Q: The target is ribosome-binding factor A from Buchnera aphidicola, and the binder is a 93-residue miniprotein. What are the two starting sequences?

A: The structures and binding outcomes discussed here all come from computation; none has been measured in a laboratory.

Target sequence: MLKNFNRAERLGHCFQKELSYILYHNIHDPRLFHKGTITNVSVSRDFKYGKVFIILWSLQNKKKISQYLKILQNASGFISFLLGKRISLRILPKLFFFHDSSFLEGEKISLILKKK

Starting binder sequence: SKLDKFEKEFDEFLDYLLNQTEGVEELINNHQTHMESTIEAMMEQALEELEDEDIDDDEEEKNKKLLKKLKKLLKRMRKKIKKFRKRYKKKHQ

Q: Take the first candidate, leucine in place of Tyr16 on the binder's helix 1. Does this mutation strengthen the predicted binding to the target?

A: No, predicted binding gets much weaker, so the starting design remains the parent. Tyr16 packs against the target's Phe81 and Leu92. Leu16 still meets Phe81 but loses Leu92, and a new contact between the binder's His34 and target Phe78 doesn't make up for it. The likely reason is that leucine is smaller and has no aromatic ring to cover both residues.

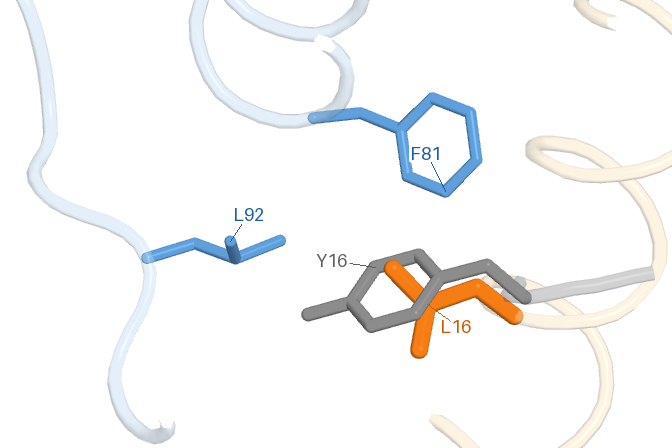
Leucine in place of the binder's Tyr16, with the old side chain in gray, the new one in orange and the target's Phe81 and Leu92 in blue. Here and below, any dashes link polar atoms that lie close in one sampled model; the discussion ignores those that don't recur across predictions.

Q: Say we engineer tyrosine in place of Phe13, also on helix 1. Gain, loss, or no real change in predicted binding?

A: A predicted gain, and Tyr13 is carried forward in the new parent. Both side chains pack against the same three target residues, Gly77, Phe78 and Phe81. The mutation keeps the aromatic ring and adds a hydroxyl, but the contacts show no new partner for that hydroxyl, so they don't explain the gain.

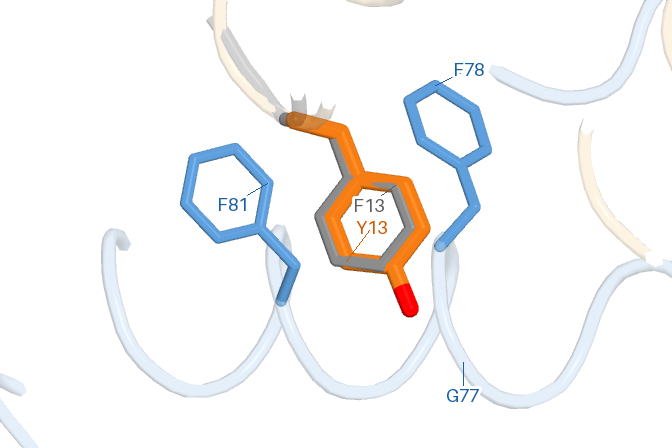
Tyrosine in place of the binder's Phe13, beside the target's Gly77, Phe78 and Phe81.

Q: Glu9 sits one helical turn before Tyr13. If I introduce leucine in place of Glu9, does predicted binding go down?

A: Yes, it drops a long way, and the parent stays as it was. In the parent, Glu9 hydrogen-bonds to the target's Asn26 and packs against Phe78 and Leu82. With Leu9 the model doesn't settle on a reliable complex, so there are no new contacts to compare. A plausible reason is that leucine cannot form the hydrogen bond to Asn26.

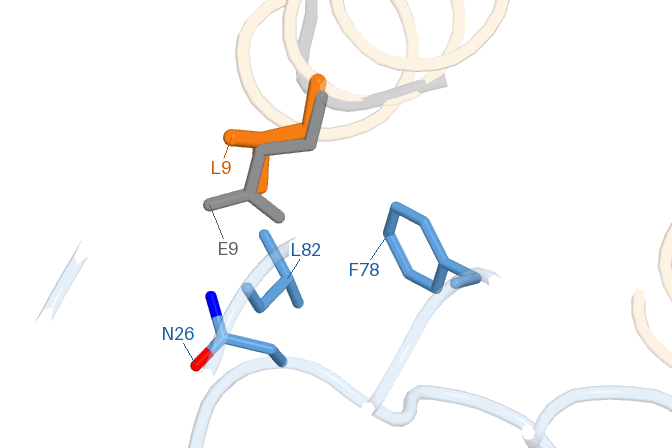
Leucine in place of the binder's Glu9, laid onto the parent's pose, with the target's Asn26, Phe78 and Leu82.

Q: Now helix 2. If we introduce phenylalanine in place of His34, should we expect the binder to improve?

A: Yes, the predictions favor it, and Phe34 joins Tyr13 in the new parent. His34 touches only the target's Ala75. Phe34 packs against Ile27, Ile71, Asn74, Ala75 and Phe78. Nearby, the binder's Thr38 gives up its packing on His28 and gains a hydrogen bond to Asp29. The gain probably reflects a larger nonpolar side chain meeting a largely nonpolar patch.

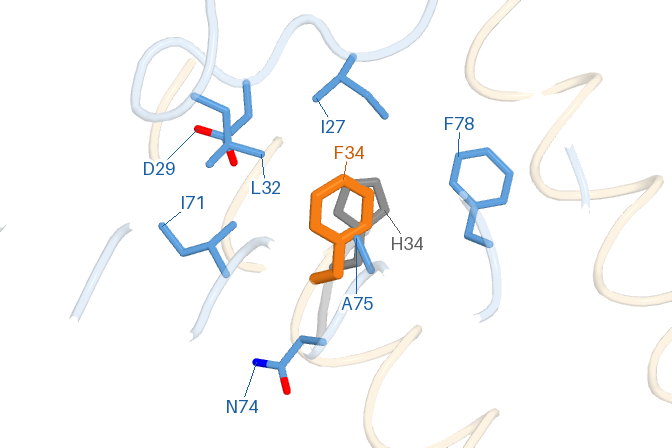
Phenylalanine in place of the binder's His34, with the target's Ile27, Asp29, Leu32, Ile71, Asn74, Ala75 and Phe78.

Q: Would another nonpolar residue do there? Does leucine in place of Phe34 strengthen the predicted binding?

A: No, the model predicts much weaker binding, and Phe34 stays. Leu34 keeps only Ala75 of the five contacts. The binder also loses the hydrogen bond from Ser37's backbone to target Arg31, and Ala41's packing on that same arginine. Being nonpolar seems not to be enough here; the size and ring of phenylalanine appear to matter.

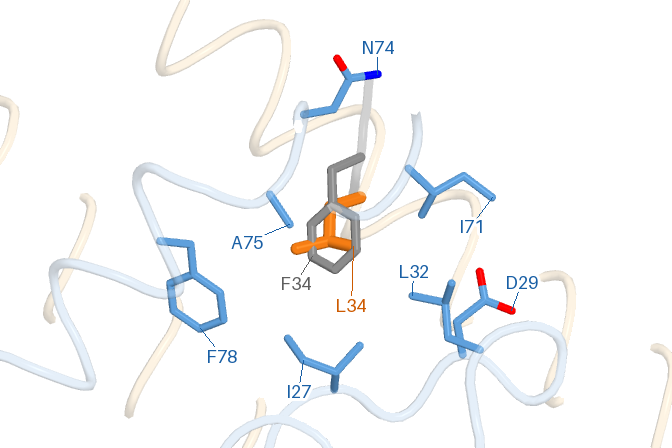
Leucine in place of the binder's Phe34, with the target's Ile27, Asp29, Leu32, Ile71, Asn74, Ala75 and Phe78.

Q: Back to position 9, with something bulkier. Say we engineer tryptophan in place of Glu9. Gain, loss, or no real change?

A: No real change is predicted, and the parent keeps Glu9. Trp9 loses the hydrogen bond to the target's Asn26 but packs against it, while still covering Phe78 and Leu82. Its broad aromatic surface may offset the lost polar contact, which the smaller leucine could not do.

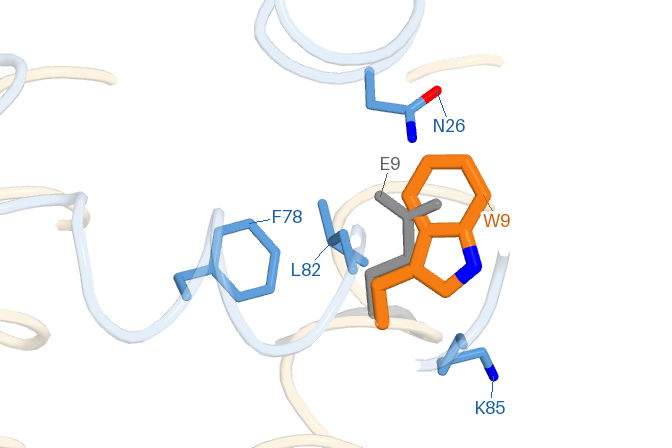
Tryptophan in place of the binder's Glu9, with the target's Asn26, Phe78, Leu82 and Lys85.

Q: Further along helix 2, Ala41 lies against a target loop. If I introduce phenylalanine in place of Ala41, does predicted binding go down?

A: No, it holds steady in the model, and the parent is unchanged. Ala41 packs on the target's Pro30 and Arg31, and Phe41 packs on the same two. The larger side chain reaches no additional residue, which may be why it brings no benefit.

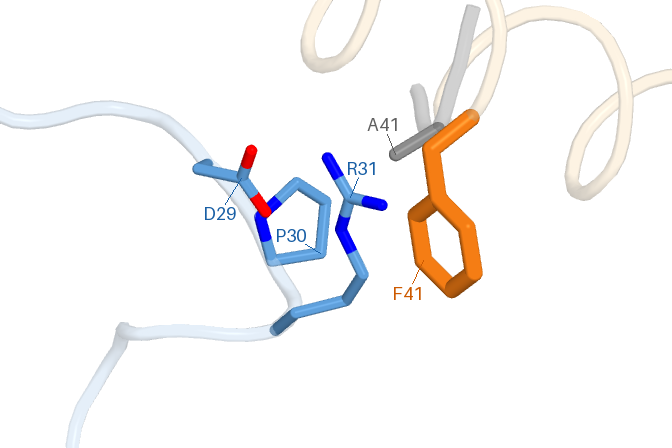
Phenylalanine in place of the binder's Ala41, with the target's Asp29, Pro30 and Arg31.

Q: Ser37 faces the same loop. If we introduce tyrosine in place of Ser37, should we expect the binder to improve?

A: No, a decline is expected, and Ser37 is kept. In the parent, Ser37 hydrogen-bonds to the target's Arg31 through both its backbone and its side chain. Tyr37 keeps only the backbone bond, and the neighboring Thr38 loses its hydrogen bond to Asp29. Tyrosine's bulk probably fits poorly where a small polar residue had worked.

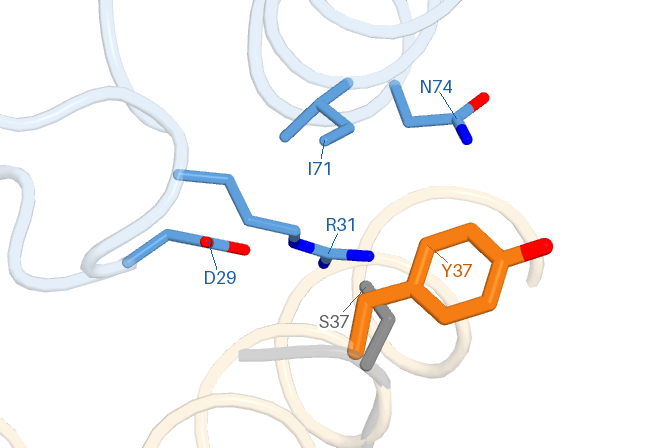
Tyrosine in place of the binder's Ser37, with the target's Asp29, Arg31, Ile71 and Asn74.

Q: Near the start of helix 1 is Lys5. Does histidine in place of Lys5 strengthen the predicted binding?

A: No, predicted binding stays about the same, and the parent keeps Lys5. Both lysine and histidine make only marginal contact with the target's Asn26. With so little interaction at stake, a neutral result is unsurprising.

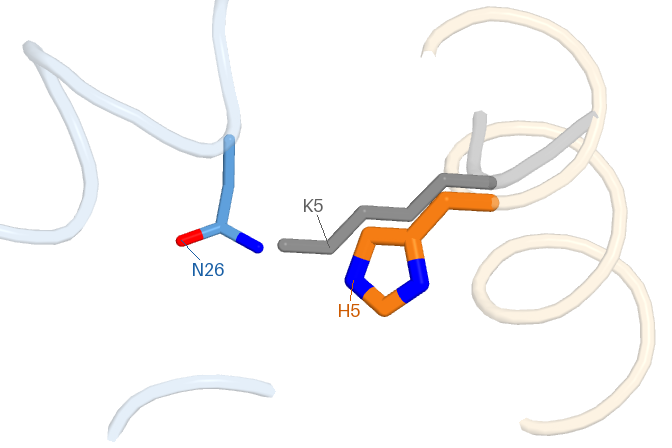
Histidine in place of the binder's Lys5, near the target's Asn26.

Q: Say we engineer glutamine in place of Asn30, at the helix 2 end of the interface. Gain, loss, or no real change in predicted binding?

A: No real change, according to the predictions, so Asn30 stays in the parent. Either residue packs on the target's Asn74. Glutamine is longer but carries the same amide group, and the added length finds no new partner.

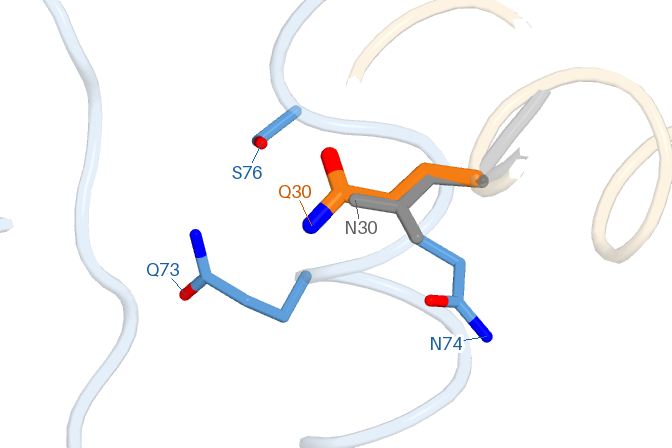
Glutamine in place of the binder's Asn30, with the target's Gln73, Asn74 and Ser76.

Q: Glu12 on helix 1 carries a negative charge. If I introduce aspartate in place of Glu12, does predicted binding go down?

A: No, it is predicted to hold steady, and the parent keeps Glu12. Both residues pack on the target's Phe81 and form a salt bridge with Lys85. The shorter side chain still places its negative charge near the lysine, which probably accounts for the neutral result.

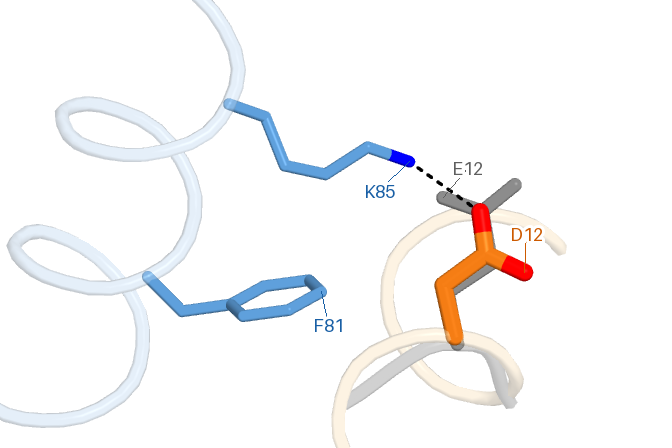
Aspartate in place of the binder's Glu12, with the target's Phe81 and Lys85.

Q: Position 9 once more, this time with a polar residue. If we introduce asparagine in place of Glu9, should we expect improvement?

A: No, expect a large decline, with Glu9 retained. As with leucine, the model gives no dependable complex, so the new contacts can't be read. Asparagine is polar but shorter than glutamate and uncharged, so it may not both reach Asn26 and cover Phe78 and Leu82 on the target.

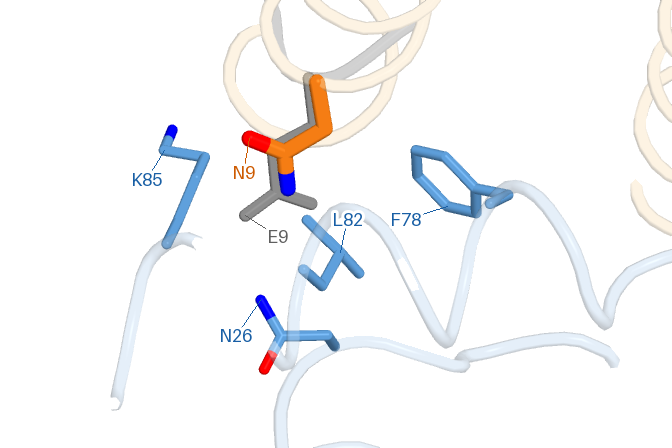
Asparagine in place of the binder's Glu9, laid onto the parent's pose, with the target's Asn26, Phe78, Leu82 and Lys85.

Q: Does arginine in place of Tyr13, now part of the parent, strengthen the predicted binding?

A: No, the prediction is much weaker binding, and Tyr13 stays. Arg13 still packs on the target's Gly77, Phe78 and Phe81, but contacts elsewhere disappear: Asn30 with Asn74, His31 with Phe78, and Phe34 with Ile71. A charged, non-aromatic side chain is probably a poor match for the two phenylalanines.

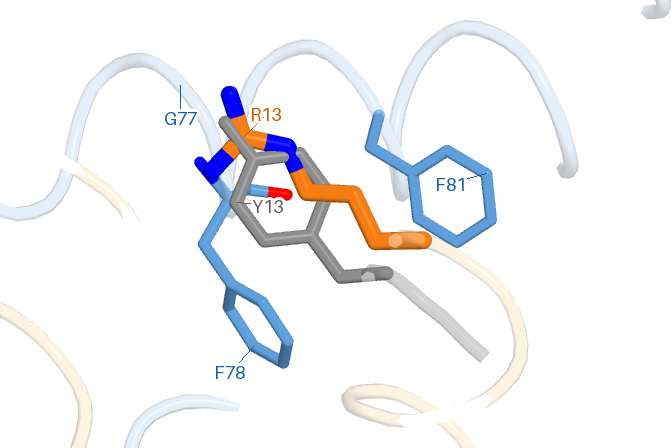
Arginine in place of the binder's Tyr13, with the target's Gly77, Phe78 and Phe81.

Q: His31 on helix 2 also touches Phe78. Say we engineer phenylalanine in place of His31. Gain, loss, or no real change?

A: A gain is predicted, and Phe31 is carried forward with Tyr13 and Phe34 as the new parent. Residue 31 packs on the target's Phe78 before and after, while the binder's Thr33 picks up a contact with Asn74. Phenylalanine is less polar than histidine, which probably suits the aromatic surface of Phe78 better.

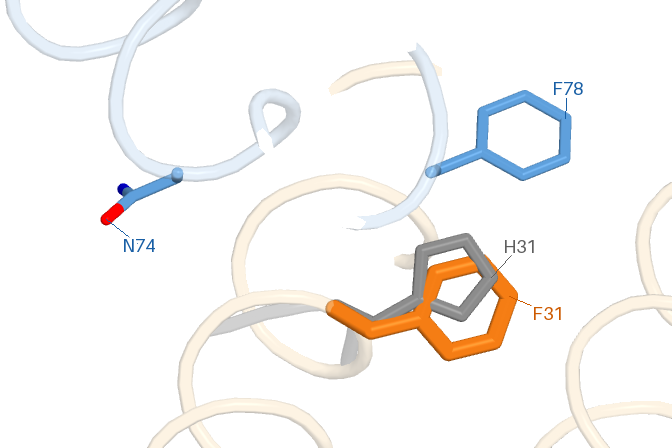
Phenylalanine in place of the binder's His31, with the target's Asn74 and Phe78.

Q: Thr38 lies over the loop containing Asp29. If I introduce glutamate in place of Thr38, does predicted binding go down?

A: Yes, it drops in the model, and Thr38 is kept. Thr38 packs on and hydrogen-bonds to the target's Asp29. Glu38 makes more contacts, packing on Ile27, His28 and Asp29 and hydrogen-bonding to the backbone of the latter two. However, its negative charge lies close to that of Asp29, and the repulsion is a likely cost. The binder also loses Phe6's contact with Phe78, Thr33's with Asn74, and Ser37's backbone hydrogen bond to Arg31.

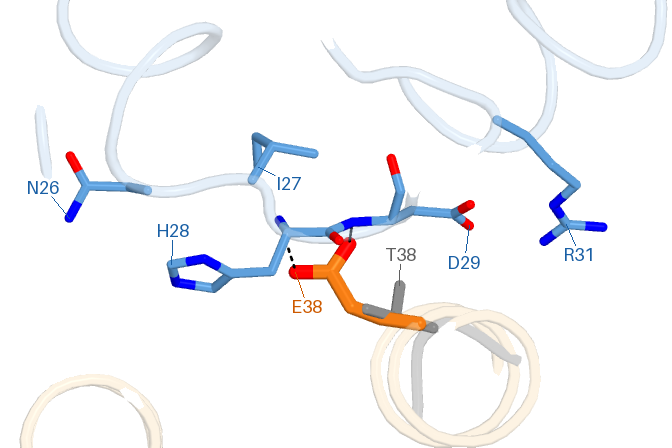
Glutamate in place of the binder's Thr38, with the target's Asn26, Ile27, His28, Asp29 and Arg31.

Q: If we introduce leucine in place of Tyr13, nonpolar but without a ring, should we expect the binder to improve?

A: No, a large decline is expected, and the parent keeps Tyr13. Leu13 holds on to the target's Phe81 but loses Gly77 and Phe78. Phe6 loses His28, Phe10 loses Phe78 and Thr33 loses Asn74, while Phe34 gains Leu32. Like arginine, leucine lacks the aromatic ring that this position seems to need.

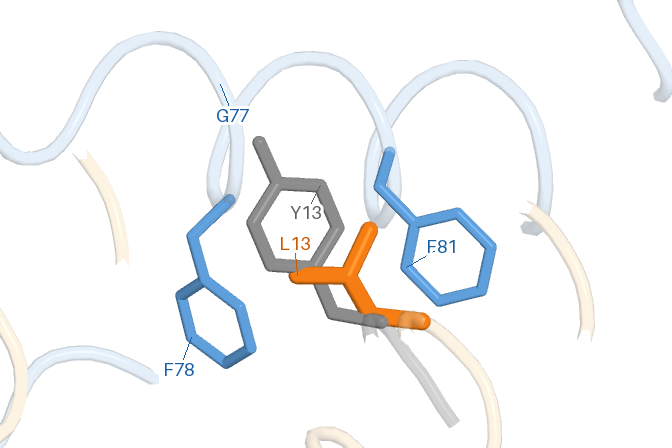
Leucine in place of the binder's Tyr13, with the target's Gly77, Phe78 and Phe81.

Q: Leu27, at the beginning of helix 2, is near Gly77. Does alanine in place of Leu27 strengthen the predicted binding?

A: No, predicted binding stays about the same, and Leu27 remains. Leucine only grazes the target's Gly77, and alanine makes no lasting contact at all. There is little interaction to lose, which fits the neutral outcome.

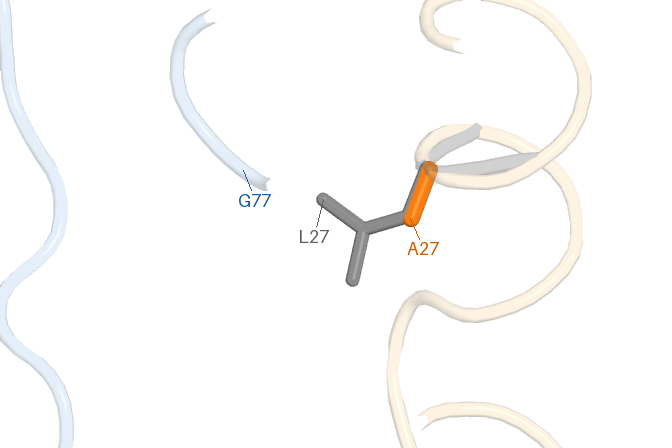
Alanine in place of the binder's Leu27, near the target's Gly77.

Q: Which design is the overall best, and how does it differ from the start?

A: It is the parent carrying tyrosine in place of Phe13, phenylalanine in place of His34 and phenylalanine in place of His31. It is predicted to bind far better than the starting design.

Final binder sequence: SKLDKFEKEFDEYLDYLLNQTEGVEELINNFQTFMESTIEAMMEQALEELEDEDIDDDEEEKNKKLLKKLKKLLKRMRKKIKKFRKRYKKKHQ

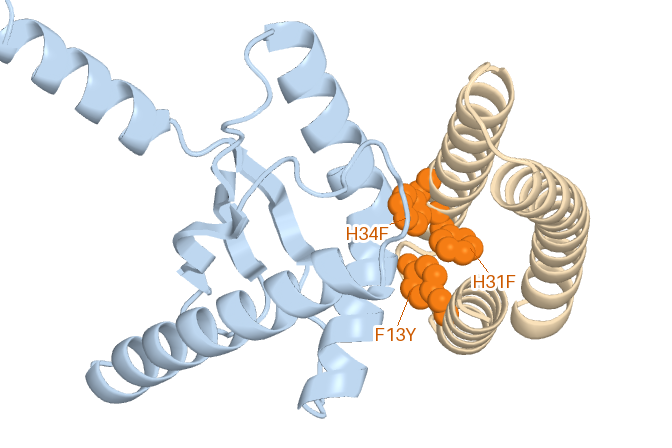
The whole final complex, with the target in pale blue, the binder in pale orange and the side chains that differ from the start as orange spheres.

Q: What does this target want from a binder?

A: The predictions favor aromatic side chains against the target's nonpolar surface around Phe78 and Phe81. At binder position 13, tyrosine is preferred to phenylalanine, while leucine and arginine are both strongly disfavored. Position 34 favors phenylalanine over histidine and especially over leucine, position 31 favors phenylalanine over histidine, and position 16 favors tyrosine over leucine.

Around that core, polar residues need to match their partners. Position 9, facing Asn26, Phe78 and Leu82, accepts glutamate or tryptophan but not leucine or asparagine. Position 12 wants a negative charge near Lys85, and glutamate and aspartate serve equally well. Near the loop, serine at 37 suits Arg31 better than bulky tyrosine, and threonine at 38 is favored over glutamate, whose charge sits close to Asp29.

Positions 5, 27, 30 and 41 tolerate the single substitution tried at each, so they look like weaker places to seek gains. The main things to avoid are replacing a core aromatic with leucine, putting a positive charge at position 13, and adding a negative charge beside Asp29.